Interviewer: A histidine on one of the target's helices meets both an aromatic ring and an acid from the antibody. The target is UPF0342 protein Gferi_26900 from Geosporobacter: MNIHDYAHQLAKALKNSDEFRQYKRLQAEVQKTPQLKQMIDDFHKRQIELQAAQLSGQTLDQSKTEQIQKLYEVIAKDPMAAEFLHAEIRFSQLIGDVYKIIGEAVDMKDMFS

The starting antibody Fv is: VH: QVQLVQSGAEVKKPGSSVKVSCKASGGSLRSYVVSWVRQAPGQGLEWMGWILPMFGDTNYAQKFQGRVIITADESSNTAYMELNSLKSEDTAVYYCAKSNPLFFVGGGSGGPMGFDIWGQGTMVTVSS VL: DIVLTQTPLSLPVSLGDQASISCRSSQSLRFFGGATNLHWYLQKPGQSPKLLIYKVSNRYSGVPDRFSGSGSGTDFTLKISRVEAEDLGVYFCSQDRGYDDITFGAGTKLELK

In silico complex, binder last:
Amino acid sequence: MNIHDYAHQLAKALKNSDEFRQYKRLQAEVQKTPQLKQMIDDFHKRQIELQAAQLSGQTLDQSKTEQIQKLYEVIAKDPMAAEFLHAEIRFSQLIGDVYKIIGEAVDMKDMFS
Amino acid sequence: QVQLVQSGAEVKKPGSSVKVSCKASGGSLRSYVVSWVRQAPGQGLEWMGWILPMFGDTNYAQKFQGRVIITADESSNTAYMELNSLKSEDTAVYYCAKSNPLFFVGGGSGGPMGFDIWGQGTMVTVSS
Amino acid sequence: DIVLTQTPLSLPVSLGDQASISCRSSQSLRFFGGATNLHWYLQKPGQSPKLLIYKVSNRYSGVPDRFSGSGSGTDFTLKISRVEAEDLGVYFCSQDRGYDDITFGAGTKLELK
């Protein structure tokens, strides 16, 4: 079995995970509520902007991080939105674990230094 | 603004348990990730685990798995760390610390700014 | 899993000196497209740790501009351009990649000659 076959098996396992299925189910529920969807989309946009600033080496504005925290708190007052955020966190943790395993196995420090 | 105030020093016998409290003011614990970090005398810092109080999720360092229980009580705005089966090497200062739950950006329980607010620490001495 | 190695463990200085502290991780902290969650803390005698620098190079609120952080991948540096008496203490680096993998360096004691 070659590397591409193993990669496809991993992708299938991720797609079948409870974490991914729960995330996709709740994502569909959020899409039925336009105001919540808009707030969650704004939350994600702000997080992506902060990530882009980090990757470009810009000094991060602490007030923007605090604004994102406040938006998270407001969104989480809605029970369904809170469940979606929770599912997103759990799926993100699973993805992070996969990348950690790969990074430890192949010692990627020399590839990115 | 946000402050974390911990319970007082404790002296414990080997084999017993300790429960340290961490009360927040100036903000709701529900909104944060609360970690527990300890420091043995003259030693470095050791992360023990965290709780995400909004959801009740916990995560424990492998070393403490099975001995540590981290909880939160929303009504009292207080987090707790219980360490069981105490040994002399558990003598340390125990800190609570908070971070933001900005998991999607950068990942990790430390959030985008690491541990930005720390409690004052609670000395736990384990001796016979 | 991720070991952070700080050098030196003790750094004797005179006031006004430049100081440089190294933190090296056992694997790359640059996660696929993500931020590098490498942070620096100062612990003064009898006090709790305090955040100085977050995400490699960002000064936390109230931290003087004589502190700077840099690095990428596995190699990170904290610099103090002109050491003052209030800067004395133990400096720790930390990383928070993965929810069960938060680790600290052993510390660097900045002390007077």

How should I read your answers?

Designer: Every structure and binding effect here is computed, and none is measured. H: and L: mark the antibody's heavy and light chains, each numbered sequentially. Target residues, like that histidine, H86, have no prefix.

Interviewer: H:S31 in CDR-H1 hydrogen-bonds to E73 and, through its backbone, Q69. H:F104 grazes Q47, E88 and S92, and L:N58 bonds to L60's backbone. H:S31Q, H:F104Y and L:N58D: keep or toss?

Designer: Toss; predicted binding worsens sharply. No reliable pose emerges, so the cause stays unclear.

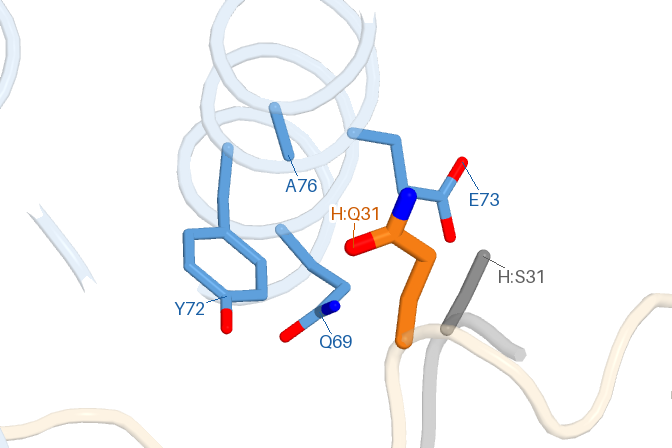
H:S31Q near Q69, Y72, E73 and A76, with the old side chain gray, the new orange and target residues blue. Only one of the repeated predictions is pictured each time, with dashes for its possible hydrogen bonds; the discussion ignores those that don't recur across predictions.

Interviewer: Imagine H:S31K, H:F103Q and L:G33A instead. H:S31 holds Q69 and E73, H:F103 has no stable partner, and L:G33's backbone bonds to Q51. How would affinity compare?

Designer: Predicted affinity is lower. The lysine forms a salt bridge with E73, but the hydrogen bonds to Q69 and Q51 disappear, which may outweigh it.

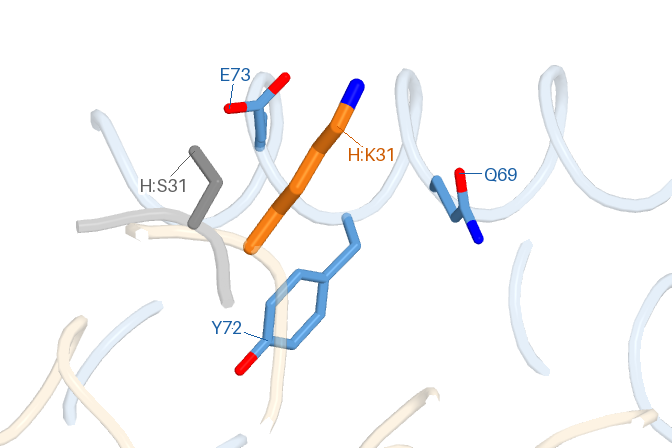
H:S31K near Q69, Y72 and E73.

Interviewer: H:S31N changes that serine again, alongside L:S28D, which brushes K109 and F112, and L:F32W, which lies against Y99. How does this design compare?

Designer: It is predicted to bind comparably. Asparagine keeps the Q69 bond but loses the one to E73, aspartate reaches K109, and tryptophan stays on Y99. Gains and losses may cancel.

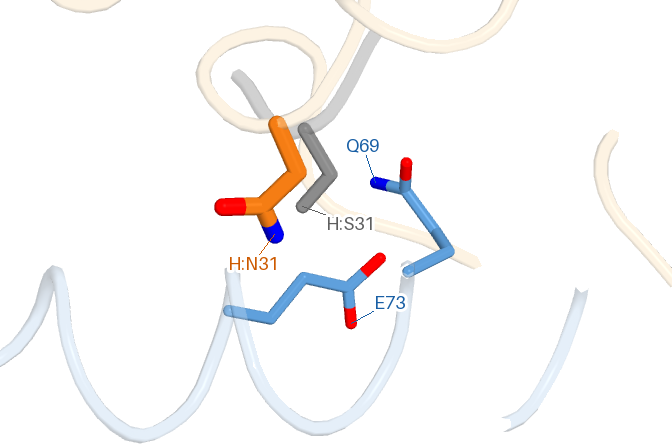
H:S31N beside Q69 and E73.

Interviewer: L:R30 in CDR-L1 only skims F112. Does L:R30L weaken binding?

Designer: No, modelled binding looks unaffected. Leucine settles against the ring, a suitable hydrophobic pairing, but H:P101 leaves Q69. We retain arginine.

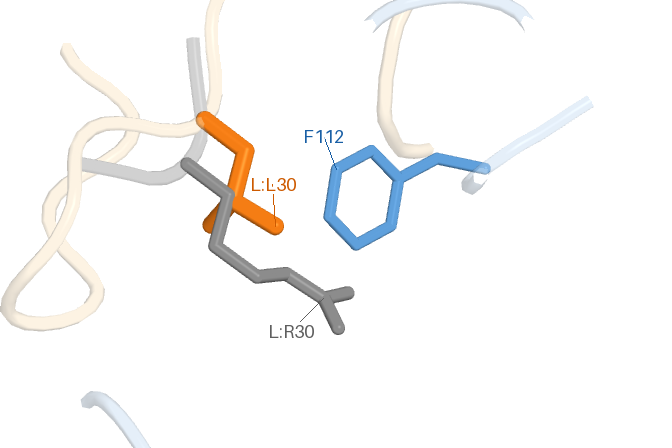
L:R30L beside F112.

Interviewer: H:F103 in CDR-H3 lacks a lasting contact. Does H:F103R make the antibody stick better?

Designer: No, predicted binding stays roughly where it is. Arginine finds no partner either, so its charge presumably goes unused. The starting sequence remains the working design.

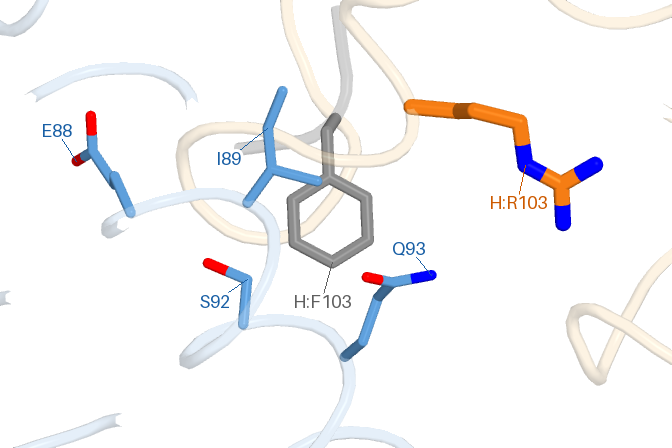
H:F103R with E88, I89, S92 and Q93.

Interviewer: H:V105 grazes Q47, I48 and Q51, while H:S109 and, in CDR-L3, L:G98 hold nothing steadily. With H:V105I, H:S109G and L:G98F, would binding suffer?

Designer: No, it is predicted to improve, and all three enter the working design. L:F98 rests against Y99 and K100, whose ring and long aliphatic stem suit phenylalanine. Neither heavy-chain newcomer makes a stable contact, so that packing is the likeliest explanation, though it isn't isolated.

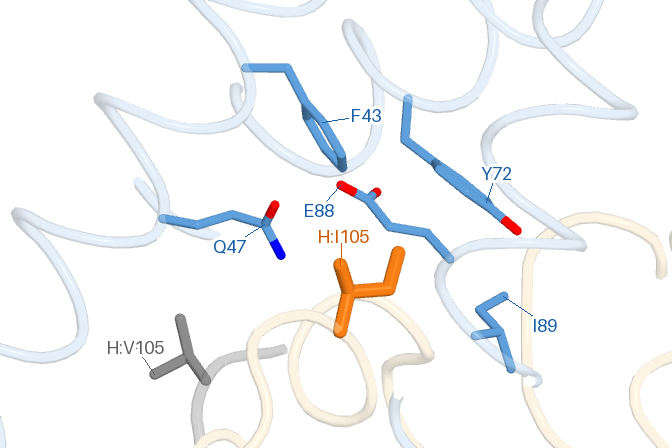
H:V105I with F43, Q47, Y72, E88 and I89, the old binder overlaid on the new pose.

Interviewer: H:F55 in CDR-H2 covers A82, H86 and I89. Keep or toss H:F55A?

Designer: Toss; computed binding falls steeply. Alanine reaches only H86. A methyl group apparently cannot replace a ring spanning this largely hydrophobic patch.

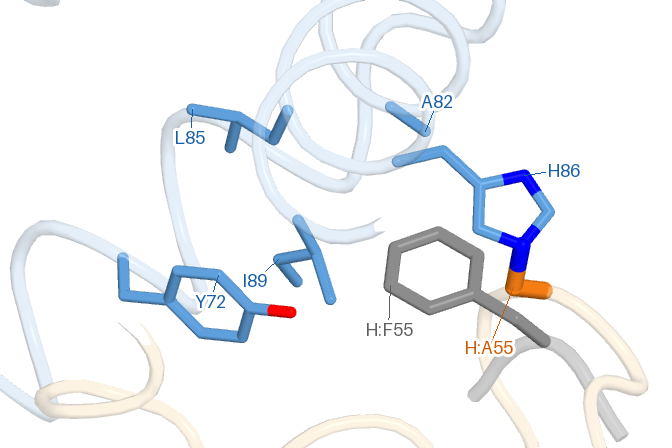
H:F55A facing Y72, A82, L85, H86 and I89.

Interviewer: Picture H:F55S on that patch, plus H:G107Q and L:G33Y, where the glycines brush S92 and L55 respectively. How would affinity compare?

Designer: It is predicted to be far lower, with no dependable pose. Losing the ring could suffice, judging by alanine, but the glycine replacements may contribute.

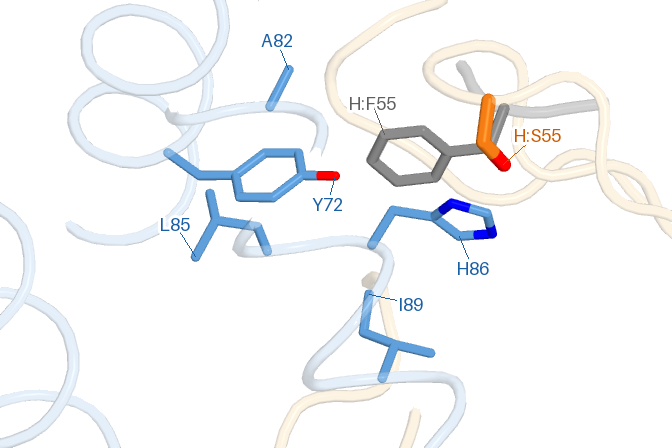
H:F55S facing Y72, A82, L85, H86 and I89.

Interviewer: H:F103 now leans on L50, H:I105 has no firm partner, and L:F98 covers Y99 and K100. What follows H:F103Y, H:I105V and L:F98G?

Designer: It binds worse in the prediction. Tyrosine only skims L50, glycine gives up the packing on Y99 and K100, and neighboring L:Y99 lets go of D97. That fits a useful role for L:F98 without proving it.

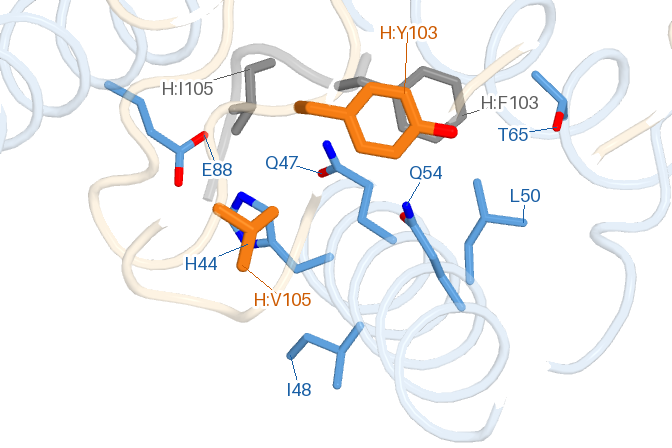
H:F103Y and H:I105V with Q47, I48, L50 and T65.

Interviewer: H:D57 in CDR-H2 sits against H86 and hydrogen-bonds to it. Does H:D57S weaken binding?

Designer: Yes, greatly, by prediction, and no trustworthy pose remains. Serine is shorter and uncharged, so it probably cannot replace the carboxylate beside H86 and R90.

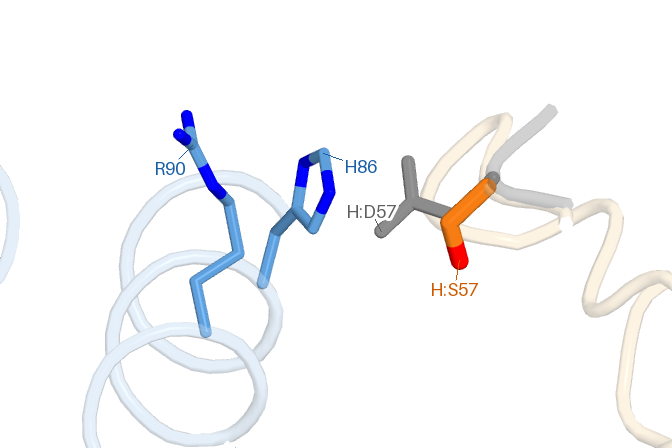
H:D57S near H86 and R90, overlaid on the earlier design's pose.

Interviewer: H:N100 in CDR-H3 lightly touches T65 and Q69. Does H:N100Y make the antibody stick better?

Designer: Yes, predicted binding improves, and it joins the working design. Tyrosine lies against both residues. Its broad ring probably covers polar helix surface that asparagine hardly reaches.

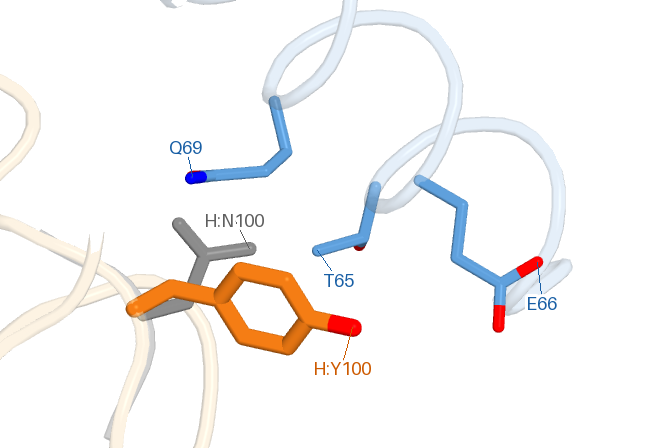
H:N100Y with T65, E66 and Q69.

Interviewer: H:F55 still spans A82, H86 and I89, H:M113 contacts Q62 and T65, and L:Y99 touches Q93 and bonds to D97. Would binding suffer with H:F55Y, H:M113P and L:Y99F?

Designer: Yes, it is expected to suffer. H:Y55 gains hydrogen bonds to Y72 and A82's backbone but leaves I89. Proline loses methionine's contacts, and L:F99 lacks the hydroxyl for D97. The new bonds seemingly cannot cover these losses.

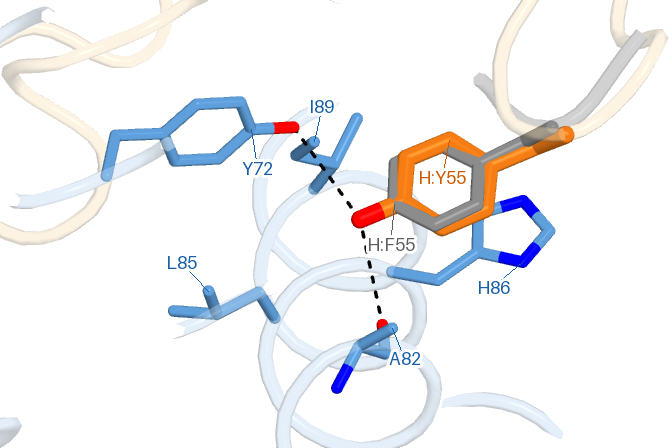
H:F55Y facing Y72, A82, L85, H86 and I89.

Interviewer: H:D57 now pairs with R90 as well as H86. H:L102 grazes Q93, and H:G108 brushes S92 and G96. H:D57N, H:L102M and H:G108K: keep or toss?

Designer: Toss; predicted binding is far worse. Asparagine loses the H86 bond and the R90 salt bridge, while methionine and lysine make only glancing contact. Given the serine result, I suspect the missing charge, though the substitutions aren't separated.

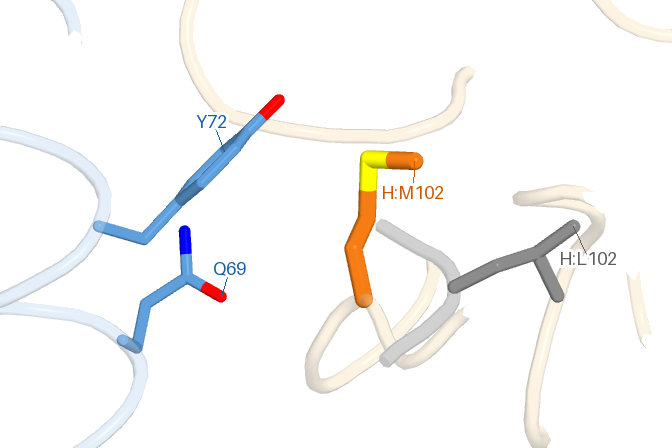
H:L102M near Q69 and Y72, the old binder overlaid on the new pose.

Interviewer: H:Y100 covers T65 and Q69, H:I105 now meets I48, and L:F98 rests on Y99 and K100. Imagine H:Y100D, H:I105V and L:F98G. How would affinity compare?

Designer: Modelled affinity is much lower. Aspartate hydrogen-bonds to Q69, but the pose shifts and CDR-L2 loses its bonds to L60 and Q62. Removing both rings and shortening the isoleucine probably sacrifices too much packing.

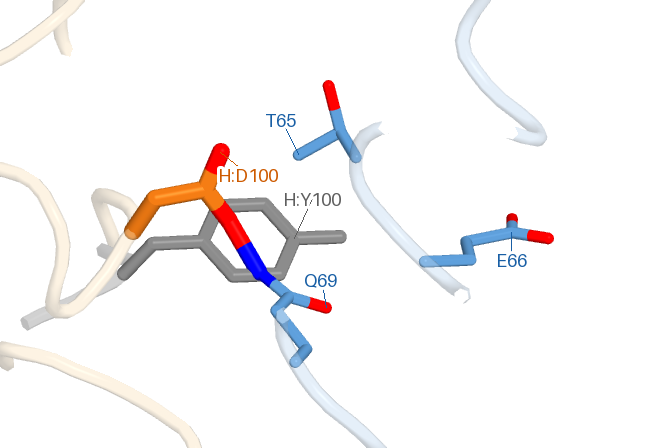
H:Y100D with T65, E66 and Q69.

Interviewer: H:G106 skims I95 and Y99, L:F32 lies on Y99, and L:G34 brushes L55. How does binding compare following H:G106H, L:F32W and L:G34L?

Designer: It is comparable in the prediction. Leucine reaches Q51 and L:A35 meets L55, but tryptophan leaves Y99, histidine only grazes S92, and contacts with L60 are lost. It looks like an even trade, and isn't carried forward.

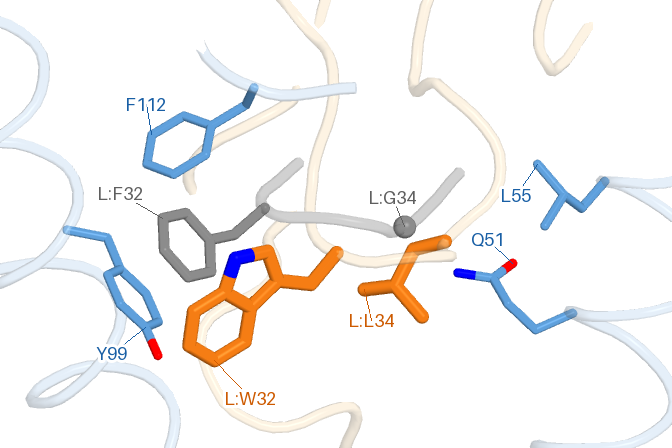
L:F32W and L:G34L with Q51, L55, Y99 and F112.

Interviewer: Does L:G34E alone, at that glycine beside L55, weaken binding?

Designer: No, predicted binding looks unaffected, so glycine stays. Glutamate rests on Q51 and L:A35 meets L55, while L:N58 loses its bond to L60. As with leucine, a gain here may be offset nearby.

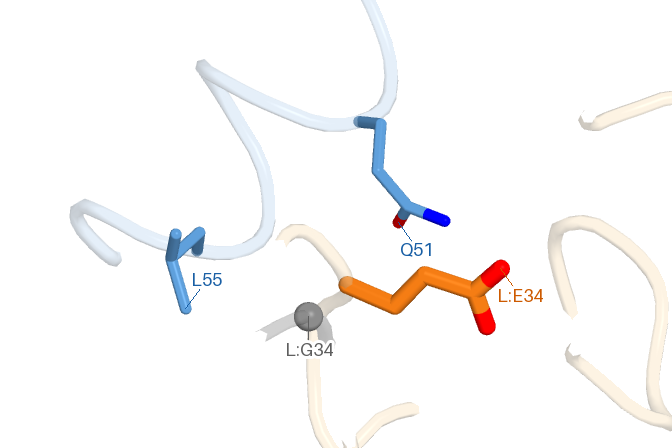
L:G34E near Q51 and L55.

Interviewer: Which design is best overall?

Designer: The one carrying H:N100Y, H:V105I, H:S109G and L:G98F, predicted to bind far better than the start, with a confidently modelled interface. Its sequence is: VH: QVQLVQSGAEVKKPGSSVKVSCKASGGSLRSYVVSWVRQAPGQGLEWMGWILPMFGDTNYAQKFQGRVIITADESSNTAYMELNSLKSEDTAVYYCAKSYPLFFIGGGGGGPMGFDIWGQGTMVTVSS VL: DIVLTQTPLSLPVSLGDQASISCRSSQSLRFFGGATNLHWYLQKPGQSPKLLIYKVSNRYSGVPDRFSGSGSGTDFTLKISRVEAEDLGVYFCSQDRFYDDITFGAGTKLELK

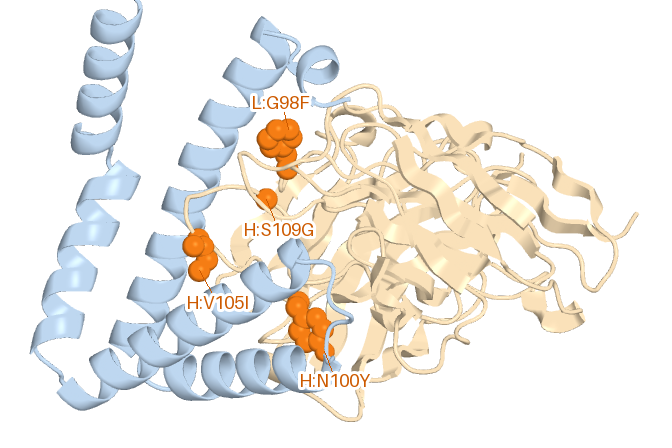
The final complex, with the target pale blue, the binder pale orange and side chains differing from the start as orange spheres.

Interviewer: What does this target want from a binder?

Designer: The predictions favor phenylalanine at H:55 across A82, H86 and I89, and aspartate at H:57 beside H86 and R90. They favor tyrosine at H:100 over T65 and Q69 and, less certainly, phenylalanine at L:98 against Y99 and K100. Supporting contacts come from H:S31 at Q69 and E73, H:M113 at Q62 and T65, L:N58 at L60, and L:Y99 at D97, though none is tested alone.

They argue against shrinking H:55, neutralizing H:57, or giving up broad packing for a new hydrogen bond. Extra contact from L:30 or L:34 brings no predicted benefit.